User: Which surface does this nanobody cover on its target, a bacterial Cupin 2 conserved barrel domain-containing protein?

Target sequence: MKRFVLTAAALLMASTAWAQDIEREEIRRAAVPGSDTMEVVVFRLTVPVGATIPLHTHPGDEHTVVVTDARAEAPNGNIVEFAVGTPLYFPEGQVHGGLTNVGAAPMVAITTFVVRKGEPLTVLAN

Starting nanobody: QVQLQESGGGLVQAGESLRLSCAASGGTSSRFAMGWFRQAPGKEREFVASILWNGSSFYAMDFVKGRFTISRDNSKNTLYLQMNSLKPEDTAVYYCAADSGENGNGLWGPFDYWGQGTQVTVSS

The predicted pose of the binder on its target:
């Protein structure tokens, strides 16, 4: 029973680690010259193996560069193979995400947002 | 402006291979995304695979991964689809597509330019 209990605890810990939050490290936040309503925000996004980026929107445009090779699965089972330097663009209000990292290493991207101040940066979609 | 011409279709037996080609002209940017779609008789056109200039690729999982490989030769502005282990269910008109870059999301479209298609017929 001790081995089974340790195995169960290890499985729970692995399940918890598997569901761990995606990291967003804020690198920069700056005003947009000529605007009092918009800002630029830059994050380093790290998506652990097995983690899923939920479907979501932003209150402005996202310009992202994937800075690692990565392998991801979309909700319909489609497979994306990212090479280093891949540009991604998501216009304001466009639902995107739903990608699960099915690769062998964390996926890292630099995500730049040009968004309205005072609104939640990320709004989950159903 | 951008013109796409597919070639390499034909009649083959089940289990055989074909390589489709698509020559692009009229758009000189290597930054265009390109892709393959197919349409079987009586069915809607469906996505097969797409590829960026840097080799990033996107595959429809259920029927193409492991049998089909998308590639491109940027120096010739030519897209390829290597189709192995062909099955009768792969019978379709195969279309080359390209993204103009206006929206910036090359791997999954929308695709603005289309070829006229090449017929692939796989007999049992």
């Amino acid at each position: 029973m001790k081995r089974f209990v340790l195995t169960a605890a290890a499985l729970l810990m692995a399940s918890t680690a598997w569901a761990q939050d995606i990291e967003r490290e804020e690198i920069r936040r700056a005003a947009v010259p000529g605007s009092d309503t918009m800002e630029v925000v830059v994050f380093r996004l790290t998506v652990p193996v097995g983690a899923t980026i939920p479907l979501h929107t932003h209150p402005g445009d996202e310009h992202t560069v994937v800075v690692t090779d990565a392998r991801a699965e979309a909700p319909n089972g489609n497979i994306v193979e990212f090479a280093v330097g891949t540009p991604l663009y998501f216009p304001e209000g466009q639902v995107h995400g739903g990608l699960t990292n099915v690769g062998a290493a964390p996926m890292v991207a630099i995500t730049t947002f040009v968004v309205r101040k005072g609104e939640p940066l990320t709004v989950l979609a159903n | 402006q951008v013109q796409l011409q597919e070639s390499g279709g034909g009649l083959v037996q089940a289990g055989e291979s074909l390589r489709l080609s698509c020559a692009a002209s009229g758009g000189t940017s290597s930054r265009f995304a390109m892709g393959w779609f197919r349409q079987a008789p009586g069915k809607e056109r469906e996505f097969v695979a797409s590829i960026l200039w840097n080799g990033s690729s996107f595959y429809a999982m259920d029927f193409v991964k492991g049998r089909f490989t998308i590639s491109r030769d940027n120096s010739k502005n030519t897209l390829y689809l290597q189709m192995n282990s062909l099955k009768p269910e792969d019978t379709a008109v195969y279309y080359c597509a390209a993204d103009s870059g206006e929206n910036g999301n090359g791997l999954w479209g929308p695709f603005d330019y289309w070829g006229q298609g090449t017929q692939v017929t796989v007999s049992s």

Reply: It covers mainly strands, between target Arg71 and Phe90. The binder's CDR2 pairs backbone to backbone with target Ile79 and Glu81, while CDR3 reaches Tyr89 and a hydrophobic patch around Phe82 and Leu88. Numbering is sequential along each chain, not an antibody scheme. All structures and outcomes here are computed, not measured.

User: If the starting design acquires L52V and N54G in the first trial, which way does binding move?

Reply: Sharply downward, the prediction says. In the starting CDR2, Leu52 grazes target Thr86 and Pro87, and Asn54 hydrogen-bonds to Thr86. Glycine has no side chain to make that bond, which may matter, but the variant has no reliable pose and neither mutation is isolated. The starting design remains the current lead.

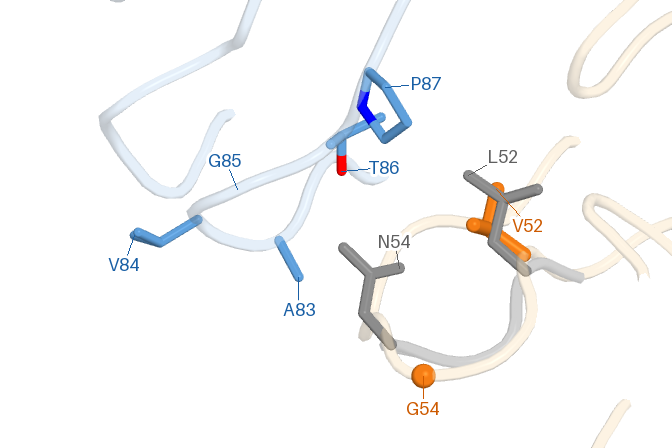
N54G and L52V laid onto the earlier pose near target Thr86 and Pro87, with old side chains gray, new ones orange and target residues blue. The close-ups each come from a single predicted structure, whose polar contacts are dashed; only those that persist from model to model count as bonds in the text.

User: Relative to the current lead, would S57R raise or lower binding?

Reply: It is predicted to raise it greatly, so S57R is carried forward. Serine and arginine make the same backbone hydrogen bond with target Glu81, so that contact doesn't explain the gain. Plausibly, the long, positive side chain is attracted to the glutamate.

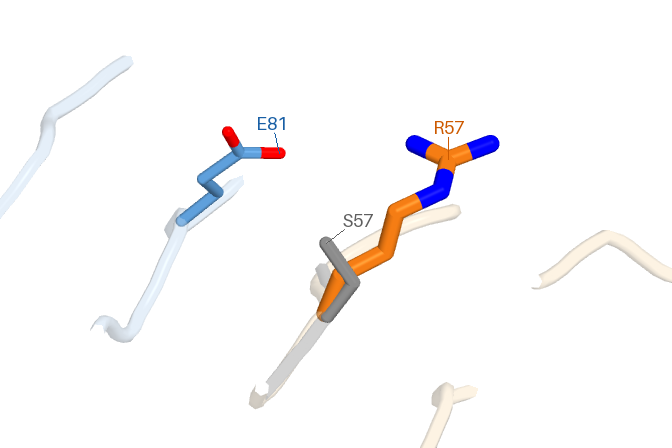
S57R beside target Glu81, with the old binder laid onto the new pose.

User: Will the target be bound less tightly after Y59F and G101D?

Reply: No, more tightly in the prediction, and both are kept. Phe59 retains tyrosine's backbone bond to target Ile79 and adds packing against Ile79 and Glu81, perhaps because the ring settles closer without its hydroxyl. Position 101 in CDR3 makes no lasting contact either way, though it may still contribute.

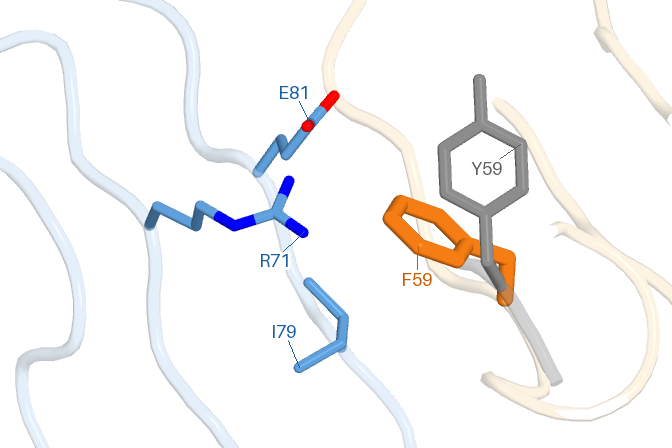
Y59F with target Arg71, Ile79 and Glu81.

User: Do F32Y and N103A make the nanobody bind better?

Reply: No, predicted binding stays about the same, and neither is kept. Position 32 in CDR1 has no steady contact with either ring. In CDR3, Asn103 rests against target Tyr89, whereas Ala103 makes a backbone hydrogen bond with Leu88, possibly an even trade.

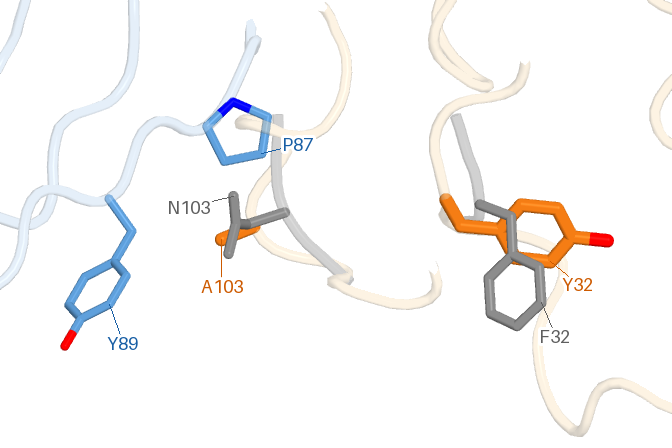
N103A and F32Y, with target Pro87 and Tyr89.

User: Gain, loss or no change from R57T?

Reply: A large predicted loss, so Arg57 stays. Threonine preserves the backbone bond to target Glu81, but like serine it is short and uncharged. That suggests arginine's reach and charge supply the advantage.

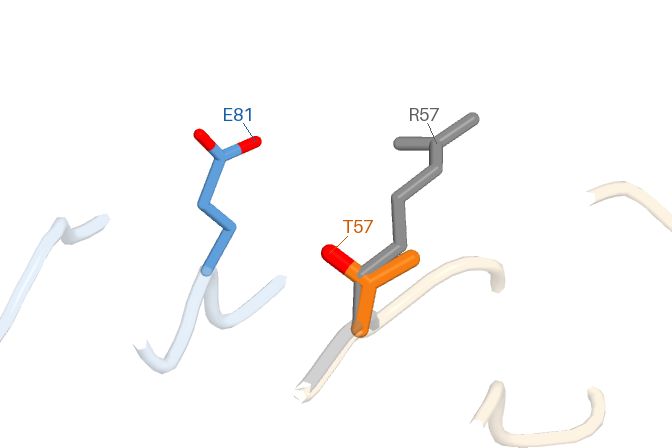
R57T beside target Glu81.

User: Does N103A on its own push affinity up or down?

Reply: Neither direction, by the prediction, and the current lead stands. Asparagine's packing on target Tyr89 gives way to alanine's faint contact with Pro87 and Tyr89. This side chain apparently contributes little.

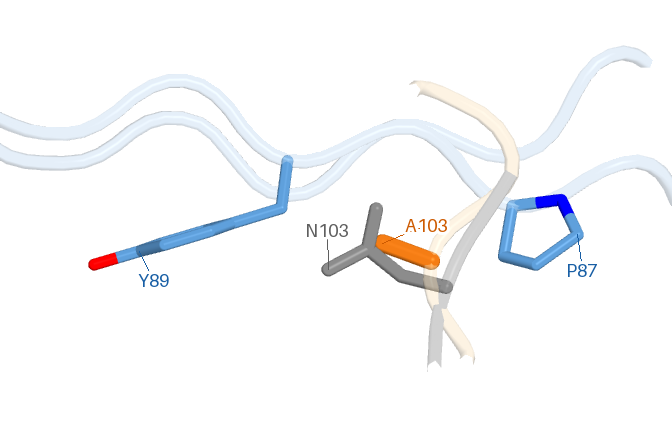
N103A near target Pro87 and Tyr89.

User: Suppose the current lead acquires F58K and N105D. Where does binding go?

Reply: Far downward, most likely, and both are dropped. The binder's Phe58 lies against target Asn78, Ile79 and Val80, while its Asn105 packs on Tyr89 and hydrogen-bonds to that residue's backbone. Charges may suit neither spot, but the variant yields no trustworthy pose to check.

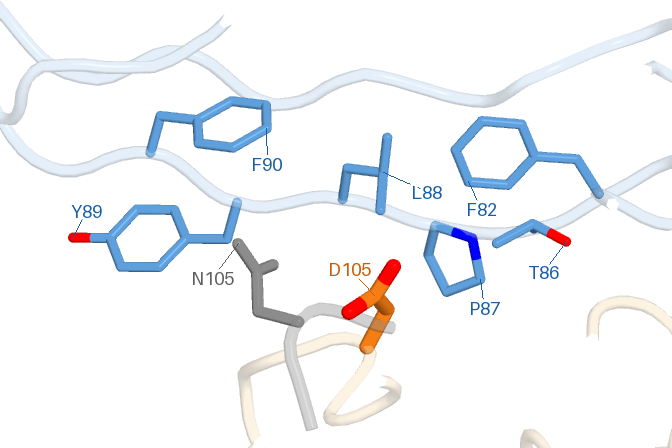
N105D laid onto the earlier pose, near target Leu88, Tyr89 and Phe90.

User: Would G55Y with F58I be expected to raise or lower binding?

Reply: Lower it greatly, in the prediction, so neither is kept. In CDR2, Gly55 only brushes target Ala83, and Phe58 covers Asn78 through Val80. Tyrosine might strain the loop, or isoleucine might cover less than the ring does. With no dependable pose, the cause stays open.

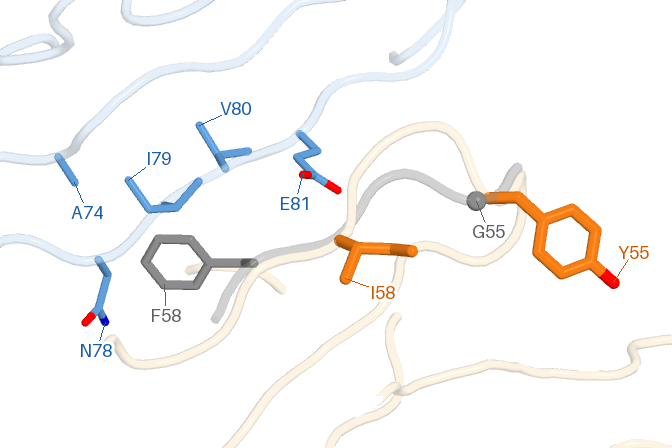
F58I and G55Y laid onto the earlier pose, near target Asn78, Ile79 and Val80.

User: Is the target held less tightly after L52F and N105T?

Reply: Yes, less tightly in the model, and the current lead is unchanged. Leu52 grazes target Thr86, whereas Phe52 packs on Pro87. Thr105 lies against target Tyr89 and Phe90 but lacks asparagine's hydrogen bond to the Tyr89 backbone. The added packing may not repay that bond, though the two mutations can't be separated.

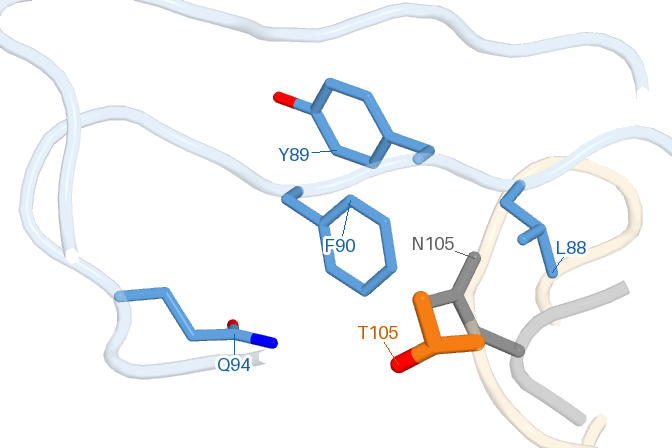
N105T with target Leu88, Tyr89, Phe90 and Gln94.

User: Does W53I improve binding?

Reply: No, it is predicted to bind far worse, so Trp53 stays. This CDR2 residue rests on target Pro87, and aromatic rings often stack well against proline. Isoleucine probably can't replace that broad face, although the variant's pose is too uncertain to show it.

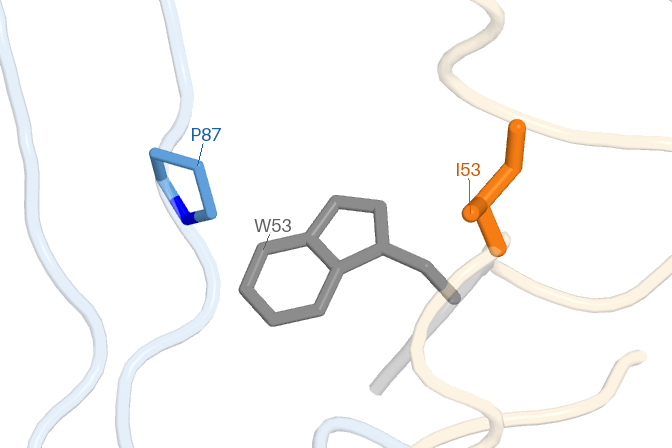
W53I laid onto the earlier pose beside target Pro87.

User: Gain, loss or no change from S100T and P110H?

Reply: A predicted gain, and both join the current lead. Neither CDR3 position touches the target steadily before or after, so contacts don't explain it. An effect on the loop's shape is possible, through either mutation or both.

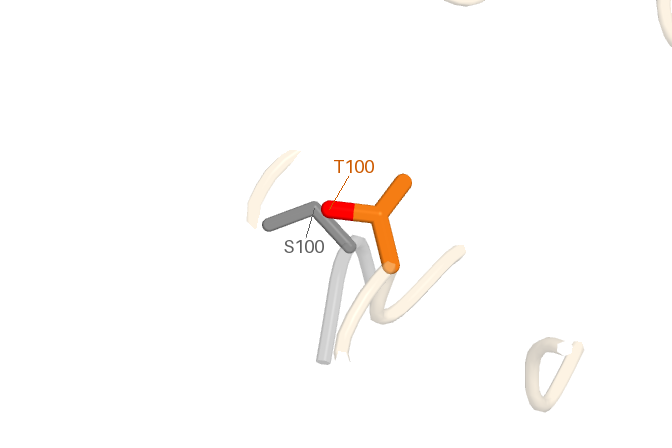
S100T, with no target residue close enough to be drawn.

User: What's your view on N105D alone: affinity up or down?

Reply: Down, by a large predicted margin, so Asn105 stays. Aspartate loses the hydrogen bond to the target's Tyr89 backbone and only skims that residue. The binder's Gly104 also loses its backbone bond to target Pro87, although Trp108 gains contact with Val80. Asparagine's amide can donate a hydrogen bond and charged aspartate cannot, which probably unsettles this stretch of CDR3.

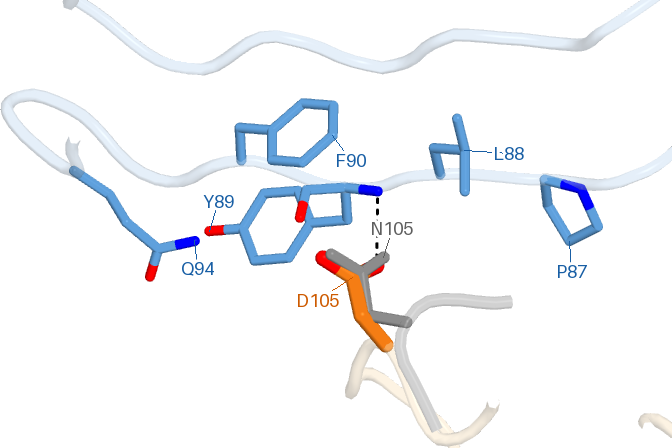
N105D near target Pro87, Leu88, Tyr89 and Phe90.

User: If the current lead takes on R57H and F59Q, which way does binding move?

Reply: Downward, most likely, and neither is adopted. Both backbone bonds survive, but Arg57 forms a salt bridge with target Glu81 in the current lead, and histidine merely packs there. Gln59 gives up phenylalanine's packing on target Ile79 and Glu81. Either loss could outweigh the new contact between binder Phe58 and target Ala74.

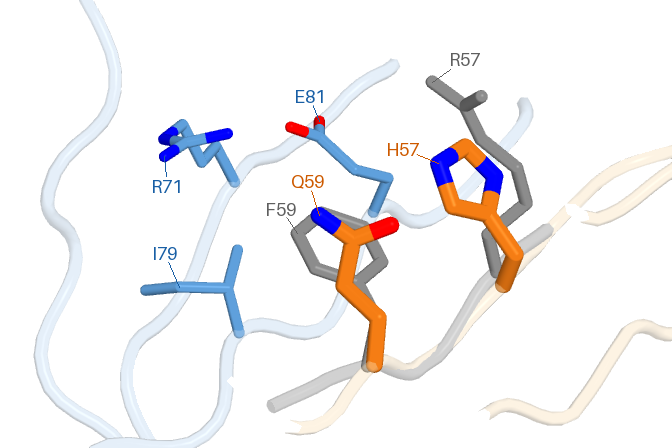
R57H and F59Q with target Arg71, Ile79 and Glu81.

User: Should F58L and L107Y raise or lower binding?

Reply: Lower it steeply, by the prediction, so both are discarded. Leu58 keeps target Asn78 and Val80 but loses Ile79, while position 107 in CDR3 swaps a faint contact with Val80 for one with Leu88. Elsewhere, binder Ser56 comes off target Phe82, Trp108 comes off Leu88, and Gly104 loses its bond to Pro87. Both loops seem to loosen, and either mutation could be responsible.

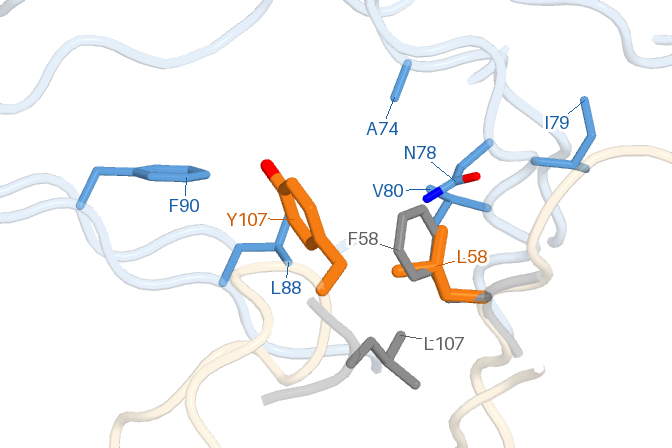
F58L and L107Y with target Asn78, Ile79, Val80 and Leu88.

User: Will binding be weaker after F59D and N105I?

Reply: Yes, much weaker in the prediction, and neither is kept. Asp59 holds the backbone bond to target Ile79 but loses the ring's packing, and puts a negative charge near Glu81. The binder's Arg57 now only packs on that glutamate, its salt bridge gone. Ile105 makes no lasting contact, Gly104 loses its bond to target Pro87, and Trp108 leaves Phe82. Both mutations plausibly contribute.

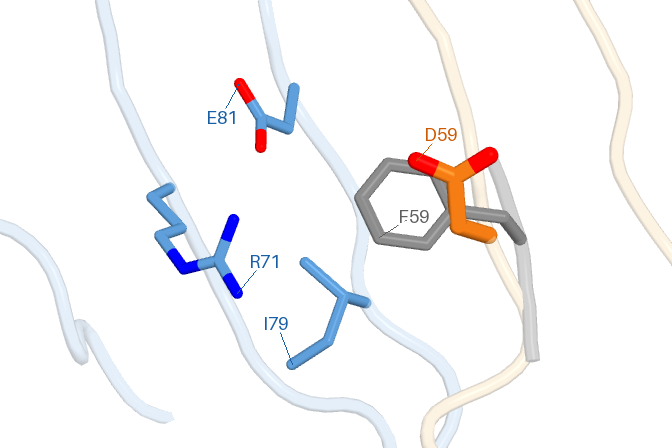
F59D with target Arg71, Ile79 and Glu81.

User: Which design is best overall?

Reply: The one carrying S57R, Y59F, G101D, S100T and P110H. It is predicted to bind far better than the start, with a confidently modelled interface.

Final nanobody: QVQLQESGGGLVQAGESLRLSCAASGGTSSRFAMGWFRQAPGKEREFVASILWNGSRFFAMDFVKGRFTISRDNSKNTLYLQMNSLKPEDTAVYYCAADTDENGNGLWGHFDYWGQGTQVTVSS

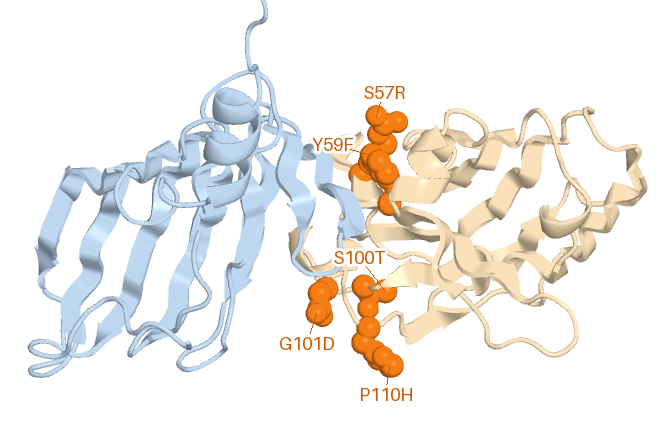
The final complex, with the target pale blue, the binder pale orange and side chains that differ from the start as orange spheres.

User: So what does this target want from a binder?

Reply: The predictions favor a CDR2 paired with the target's Ile79 to Glu81 strand, with a long, positive side chain at binder position 57 and an aromatic ring at 53 against target Pro87. Phenylalanines at 58 and 59 are also favored, though only ever changed alongside other mutations. Binder Asn54 and Ser56 supply hydrogen bonds to target Thr86.

In CDR3, they favor Asn105 bonding to the target's Tyr89 backbone, Gly104 bonding to Pro87, and Trp108 covering Phe82 and Leu88. Position 103 tolerates alanine. They disfavor short, neutral residues at 57, isoleucine at 53, aspartate at 105 and, less certainly, negative charge near target Glu81.